The starting design is a 64-residue minibinder of three helices, set against the PucR C-terminal helix-turn-helix domain-containing protein from endosymbiont 'TC1' of Trimyema compressum.

Target sequence: MEMKAIIRFSELGFFKLVKIGLDNSVEINRELFNYYIRYLKSLKEYNNEETFDVLVETLEKLIANNFNYSETAENLFIHGNTARYRVALVEKFCKINFKNSEDQFNMMIALKLLPLFKKVESLT

Starting binder sequence: NEREELLRLLREVREEVEEFAENGGDPDEKKFILFKLVVFLEYAEAQGDPEMIRIIERLIRKLR

Structures and outcomes alike are computed, with each binding verdict drawn from a predicted interface and none from measurement.

The binder's second helix supplies most of the contact. Its K31, F32, F35 and V38 lie across a largely hydrophobic surface that includes target L32, F33, L116, F117 and V120, while E29 and E42 form salt bridges with target R30 and K119. From the first helix, L9 touches target L22, and near the binder's tail I60 and R64 meet target L123. All edits are to the binder.

## Variant 1

L9→N + R64→I improves predicted affinity. N9 gives up the leucine's contact with target L22 and hydrogen-bonds to target D23, a suitable partner for an amide. I64 stays against target L123 but loses the arginine's backbone hydrogen bond. The binder also shifts, breaking E42's salt bridge and bringing Y43 onto target K19, so neither edit can take sole credit. Both carry forward.

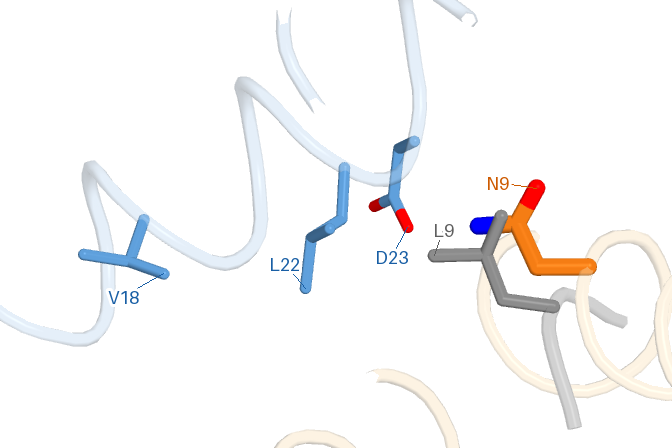
L9→N near target V18, L22 and D23, with the old side chain gray, the new one orange and target residues blue. Here and below, any dashes link polar atoms that lie close in one sampled model; the text goes by what most predictions agree on, which may be fewer bonds.

## Variant 2

F35→K + Y43→D is predicted to bind far more loosely than the best design so far, and the model finds no reliable placement. F35 had rested among target L32, F33, L116 and F117, where burying a charge would probably be costly. Y43's contacts with target F15 and K19 may matter too.

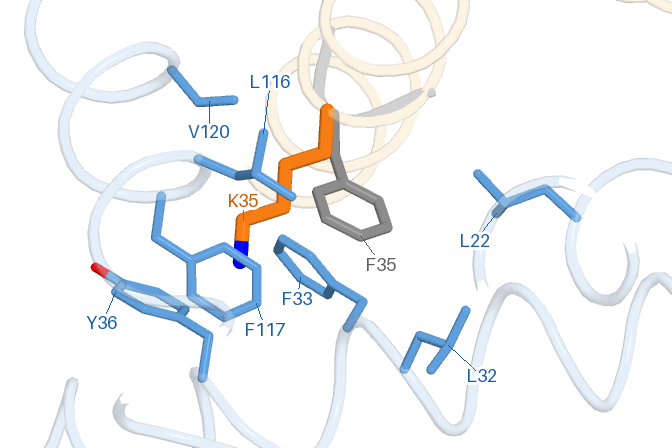
F35→K, laid onto the earlier design's pose, among target L32, F33, L116 and F117.

## Variant 3

With E45→V, the complex is predicted to form far less readily, and its arrangement is uncertain. E45, in the second helix, only grazes target M3, K4 and A5, so the contacts do not explain so large a loss.

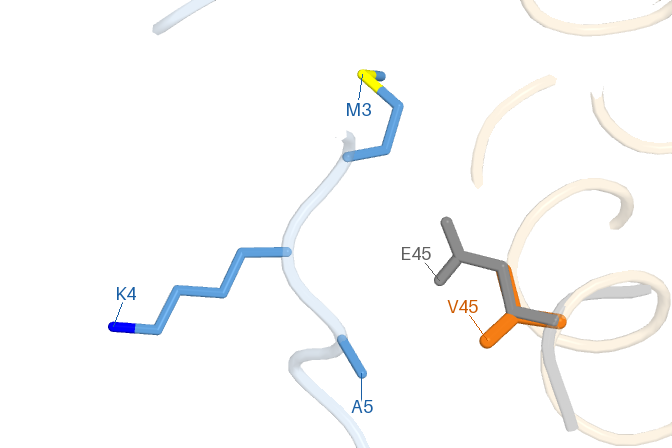
E45→V, laid onto the earlier design's pose, beside target M3, K4 and A5.

## Variant 4

K31→R gives a binder computed to be on par with the best design so far. Arginine keeps the lysine's contacts with target F33 and V120 but not its salt bridge to target E121, which suggests the bridge is dispensable. K31 stays.

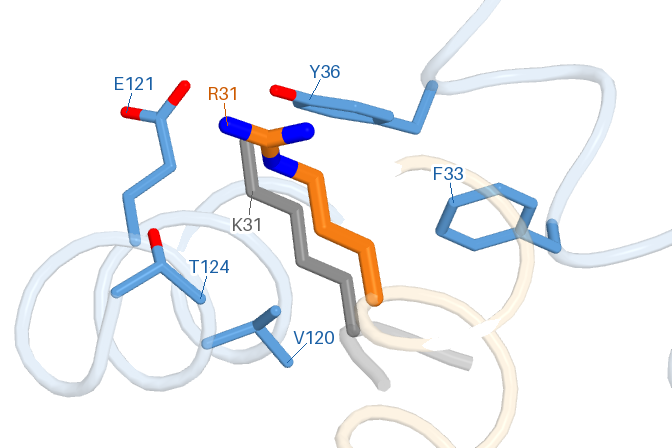
K31→R beside target F33, V120 and E121.

## Variant 5

E42→V + Y43→E + E57→I sharply worsens predicted affinity, leaving no dependable pose. E42 had hydrogen-bonded to the backbone of target I6 and Y43 to that of target F15, while E57 hardly reached target M3. Valine cannot make such a bond, and glutamate lacks tyrosine's ring, but the three effects cannot be separated.

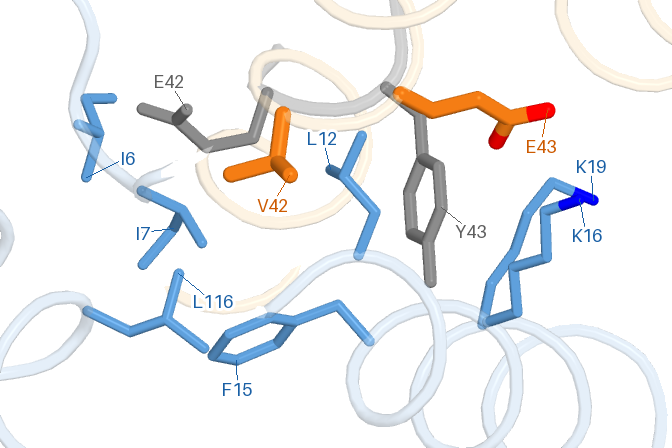
E42→V + Y43→E near target I6, F15 and K19.

## Variant 6

F35→T is expected to bind more loosely. The phenylalanine reaches target L32, F33, L116 and F117, whereas threonine touches only target F33. Binder V39 picks up target L116, but a small, polar side chain apparently leaves too much of this hydrophobic hollow unfilled.

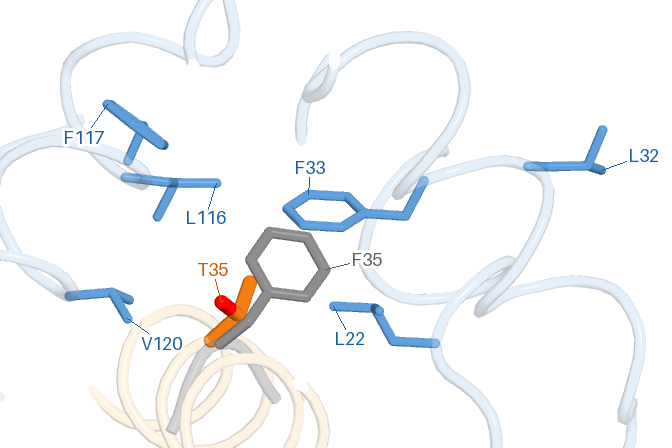
F35→T among target L32, F33, L116 and F117.

## Variant 7

Upon K31→V + Y43→L, the modelled complex forms less readily. V31 keeps target F33 but loses target V120 and E121. L43 keeps target K19 but loses target F15, including the backbone hydrogen bond. Shorter reach at either position could be responsible.

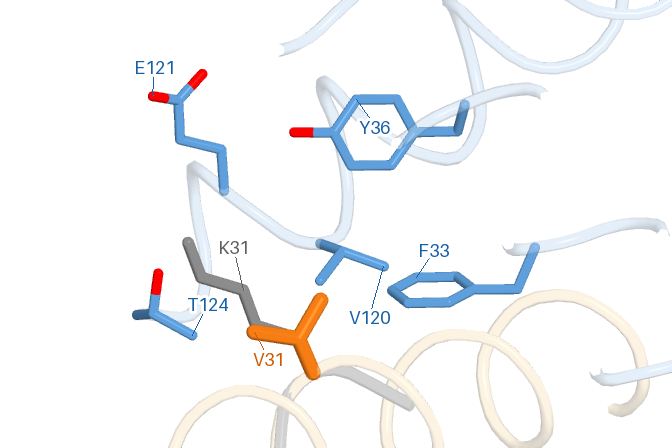
K31→V beside target F33, V120 and E121.

## Variant 8

E29→V + L34→Y + E57→P yields a much poorer predicted binder that cannot be placed with confidence. Valine removes the charge that paired with target R30, and tyrosine adds bulk where L34 met target V120 and L123. Proline may also distort the binder's third helix. Any of these could contribute.

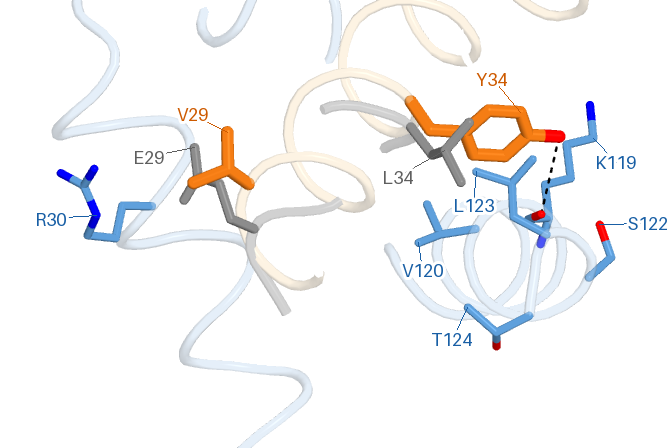
L34→Y + E29→V near target R30, V120 and L123.

## Variant 9

V38→K + E57→D + I64→K lowers predicted affinity steeply, and no trustworthy pose emerges. V38 had sat against target K119 and V120, and I64 against target L123; E57 was marginal. A lysine at 38 would put like charges side by side, a plausible cause, though it is not tested alone.

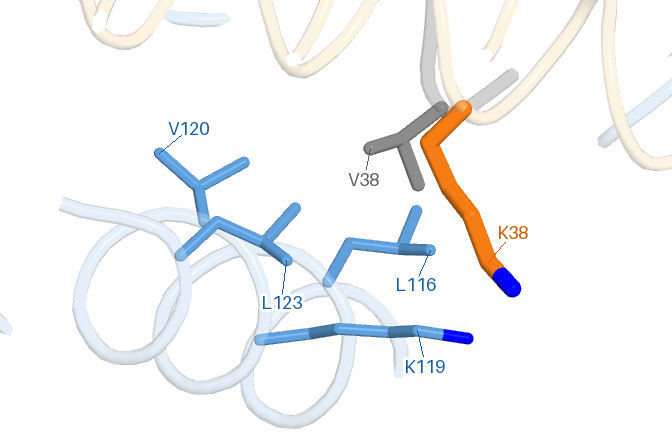
V38→K near target K119 and V120.

## Variant 10

F40→Y + E42→K + E57→N is predicted to be indistinguishable from the best design so far. Y40 settles against target K19 and hydrogen-bonds to target D23, both of which phenylalanine only brushed. K42 loses target I6, N57 has no lasting contact, and the salt bridges of binder D28, E29 and K31 disappear. Gains and losses may cancel, and the edits are not kept.

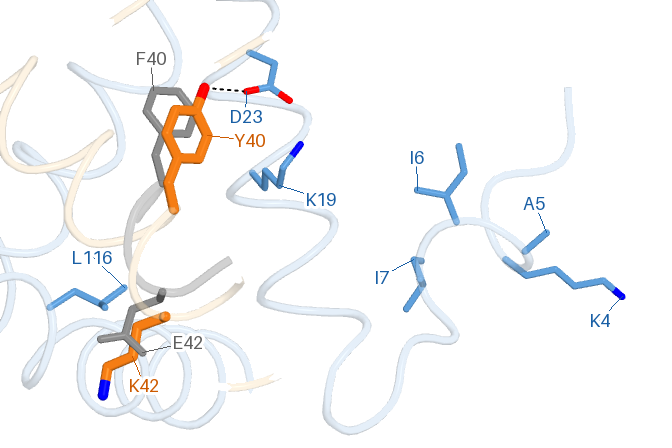
E42→K + F40→Y near target I6, K19, D23 and L116.

## Variant 11

With L34→F + K36→R + E42→L, the complex is computed to form much less readily. F34 adds target T124 to its neighbours, R36 moves from target L22 to N29, and L42 trades its hydrogen bond to target I6 for contact with target F14, L116 and K119. The binder shifts, losing D28's salt bridge and K31's contact with target F33. The larger or greasier side chains may be displacing it.

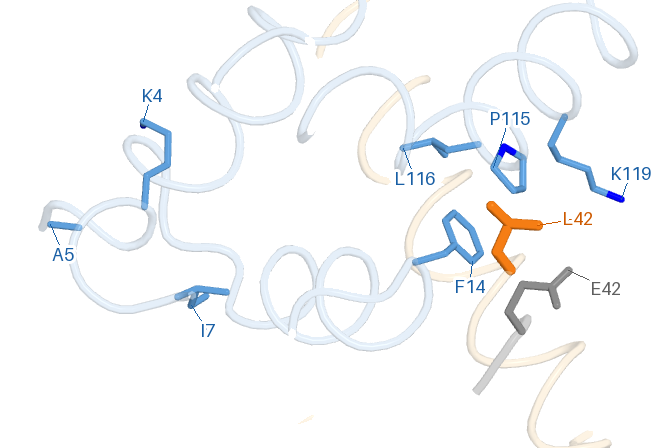
E42→L near target F14, L116 and K119.

## Variant 12

F35→L + F40→L makes a poorer binder in the prediction. L35 keeps target L116 and F117 and gains target L22 and V120, but lets go of target L32 and F33. L40 leans on target K19, while binder N9 loses its hydrogen bond to target D23. Leucine may be an imperfect substitute for the ring at 35, though the second edit clouds the comparison.

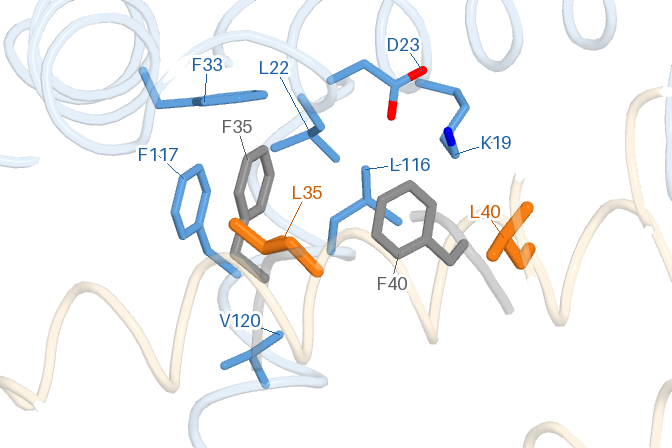
F35→L + F40→L near target K19, F33, L116 and F117.

## Variant 13

F35→V worsens predicted affinity. Valine touches target L22, F117 and V120 but misses target L32, F33 and L116, and the salt bridges of binder D28, E29 and K31 are lost. Since valine is nonpolar and still falls short, size and shape seem to matter here as well.

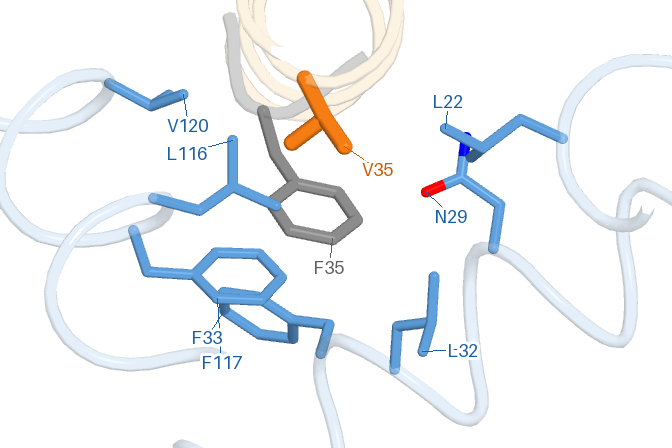
F35→V among target L22, L32, F33, F117 and V120.

## Variant 14

E5→R is predicted to bind more tightly than the best design so far. E5, in the first helix, held a negative charge close to target D23, and arginine turns that likely repulsion into a salt bridge. The pose shifts: binder L6 gains target L22 and F35 gains target V120, while N9 leaves target D23. The charge reversal is the probable cause, and R5 carries forward.

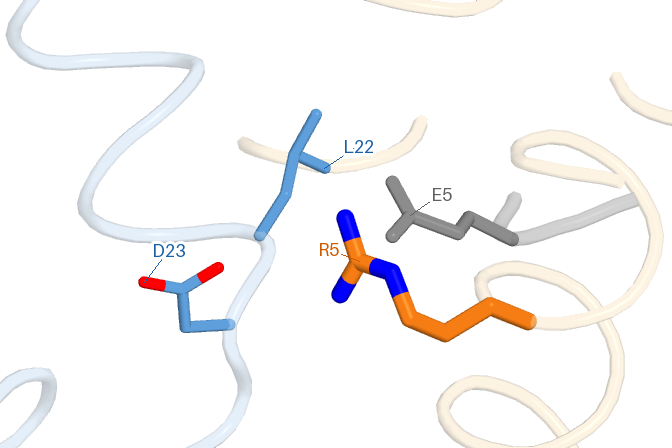
E5→R beside target L22 and D23.

## Variant 15

Upon F35→L, now made alone, the modelled complex forms far less readily. Leucine retains target F33, L116, F117 and V120 but not L32, and binder V39 and E42 lose some contacts. Threonine, valine and leucine all miss target L32, suggesting that the ring's reach matters, although this only partly explains so large a drop.

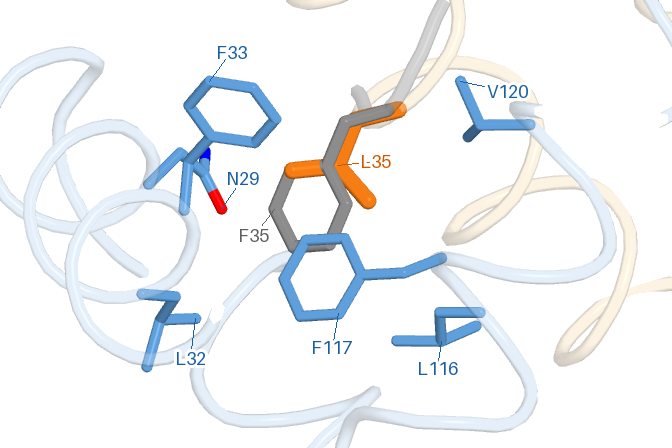
F35→L among target L32, F33, L116, F117 and V120.

## Variant 16

N23→Y + K36→N + V39→I gives a better predicted binder. Where K36 merely rested against target N29, the shorter asparagine hydrogen-bonds to it and to the backbone of target V26. I39 keeps target V18 and G21 but loses L22, and binder position 23 has no steady contact before or after. Binder N9 also gains a backbone hydrogen bond to target N24. The new polar bonds are an appealing explanation, but no edit is isolated. All three carry forward.

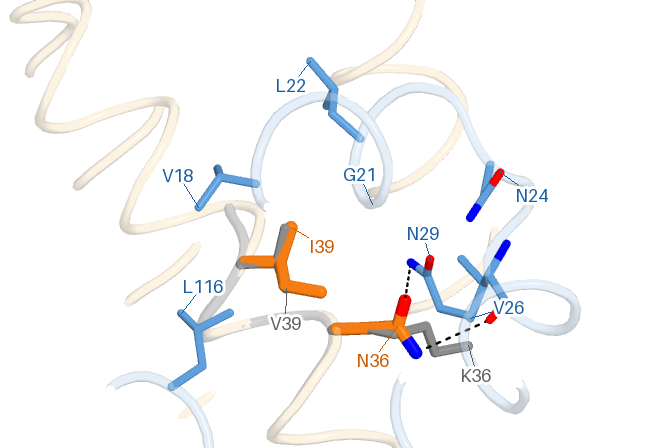
V39→I + K36→N near target V18, G21, V26 and N29.

## Variant 17

F40→Y + Y43→Q + M52→L leaves predicted affinity about level. F40 and Y43 both lay against target L22. In their place, Y40 hydrogen-bonds to target N29 and the backbone of target N24, and Q43 to target N24 and the backbone of target K19. Position 52 stays clear of the target. Lost packing and broken salt bridges at binder E2 and R5 may offset the new bonds, and the edits are not kept.

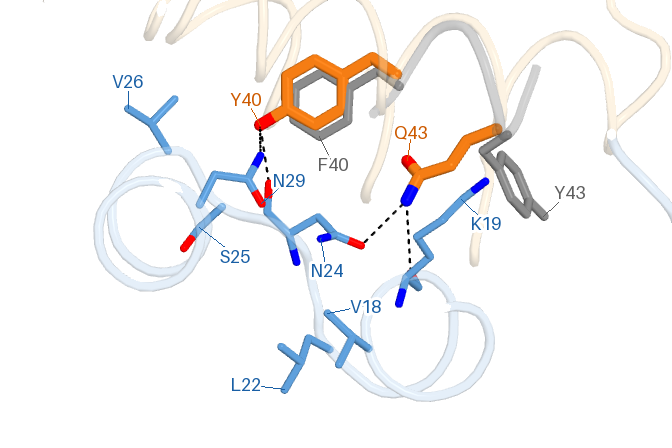
F40→Y + Y43→Q near target K19, L22, N24 and N29.

## Variant 18

D28→M + K31→M + V38→D is expected to bind far more loosely. The methionines spread over hydrophobic neighbours, including target F33, but give up salt bridges to target K41 and E121. D38 pairs with target K119 yet loses target V120, and the binder shifts. Both charges tried at 38 accompany large losses, hinting that the site prefers a nonpolar residue, though neither comes alone.

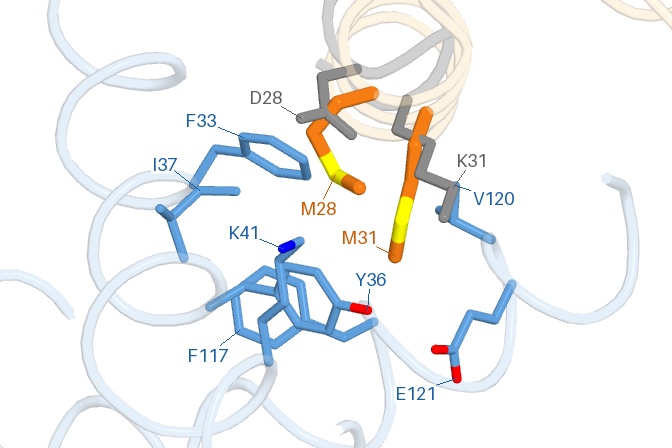
K31→M + D28→M near target F33, K41 and E121.

## The resulting design

The best design overall is variant 16, which carries E5→R + L9→N + N23→Y + K36→N + V39→I + R64→I. It is predicted to bind far better than the start, and its interface is modelled with confidence.

Final binder sequence: NERERLLRNLREVREEVEEFAEYGGDPDEKKFILFNLVIFLEYAEAQGDPEMIRIIERLIRKLI

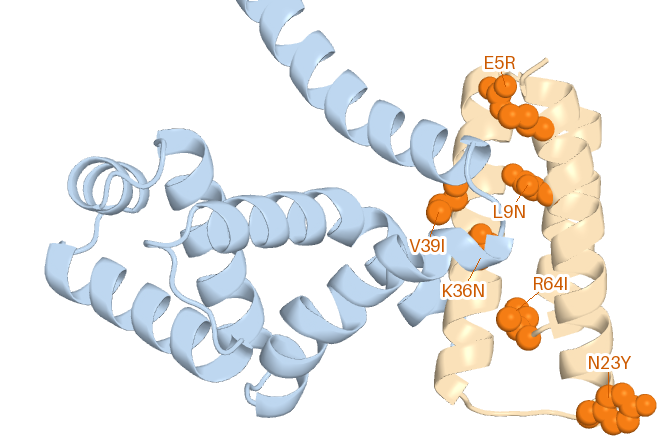
The whole final complex, with the target pale blue, the binder pale orange and side chains that differ from the start as orange spheres.

## What the target wants

The predictions favor a hydrophobic centre on the binder's second helix, built around a phenylalanine at 35 that spans target L32, F33, L116, F117 and V120. Binder F32, L34, V38 and I39 surround it, and I60 and I64 cover target L123. A long, basic side chain at 31, lysine or arginine, suits the surface of target F33 and V120.

At the rim, they favor matched polar groups. The clearest case is arginine at binder position 5, facing target D23. Asparagines at 9 and 36 hydrogen-bond to the target between L22 and N29, though each arrives with other edits. Binder D28, E29 and E42 pair with target K41, R30 and K119, while positions 40 and 43 tolerate some polar replacements.

The predictions argue against a smaller side chain at 35, an acid facing target D23 and valine at 45, the last for reasons unknown. More tentatively, they disfavor a charge at 38, an aromatic ring at 34 and an acid at 43, each seen only alongside other edits.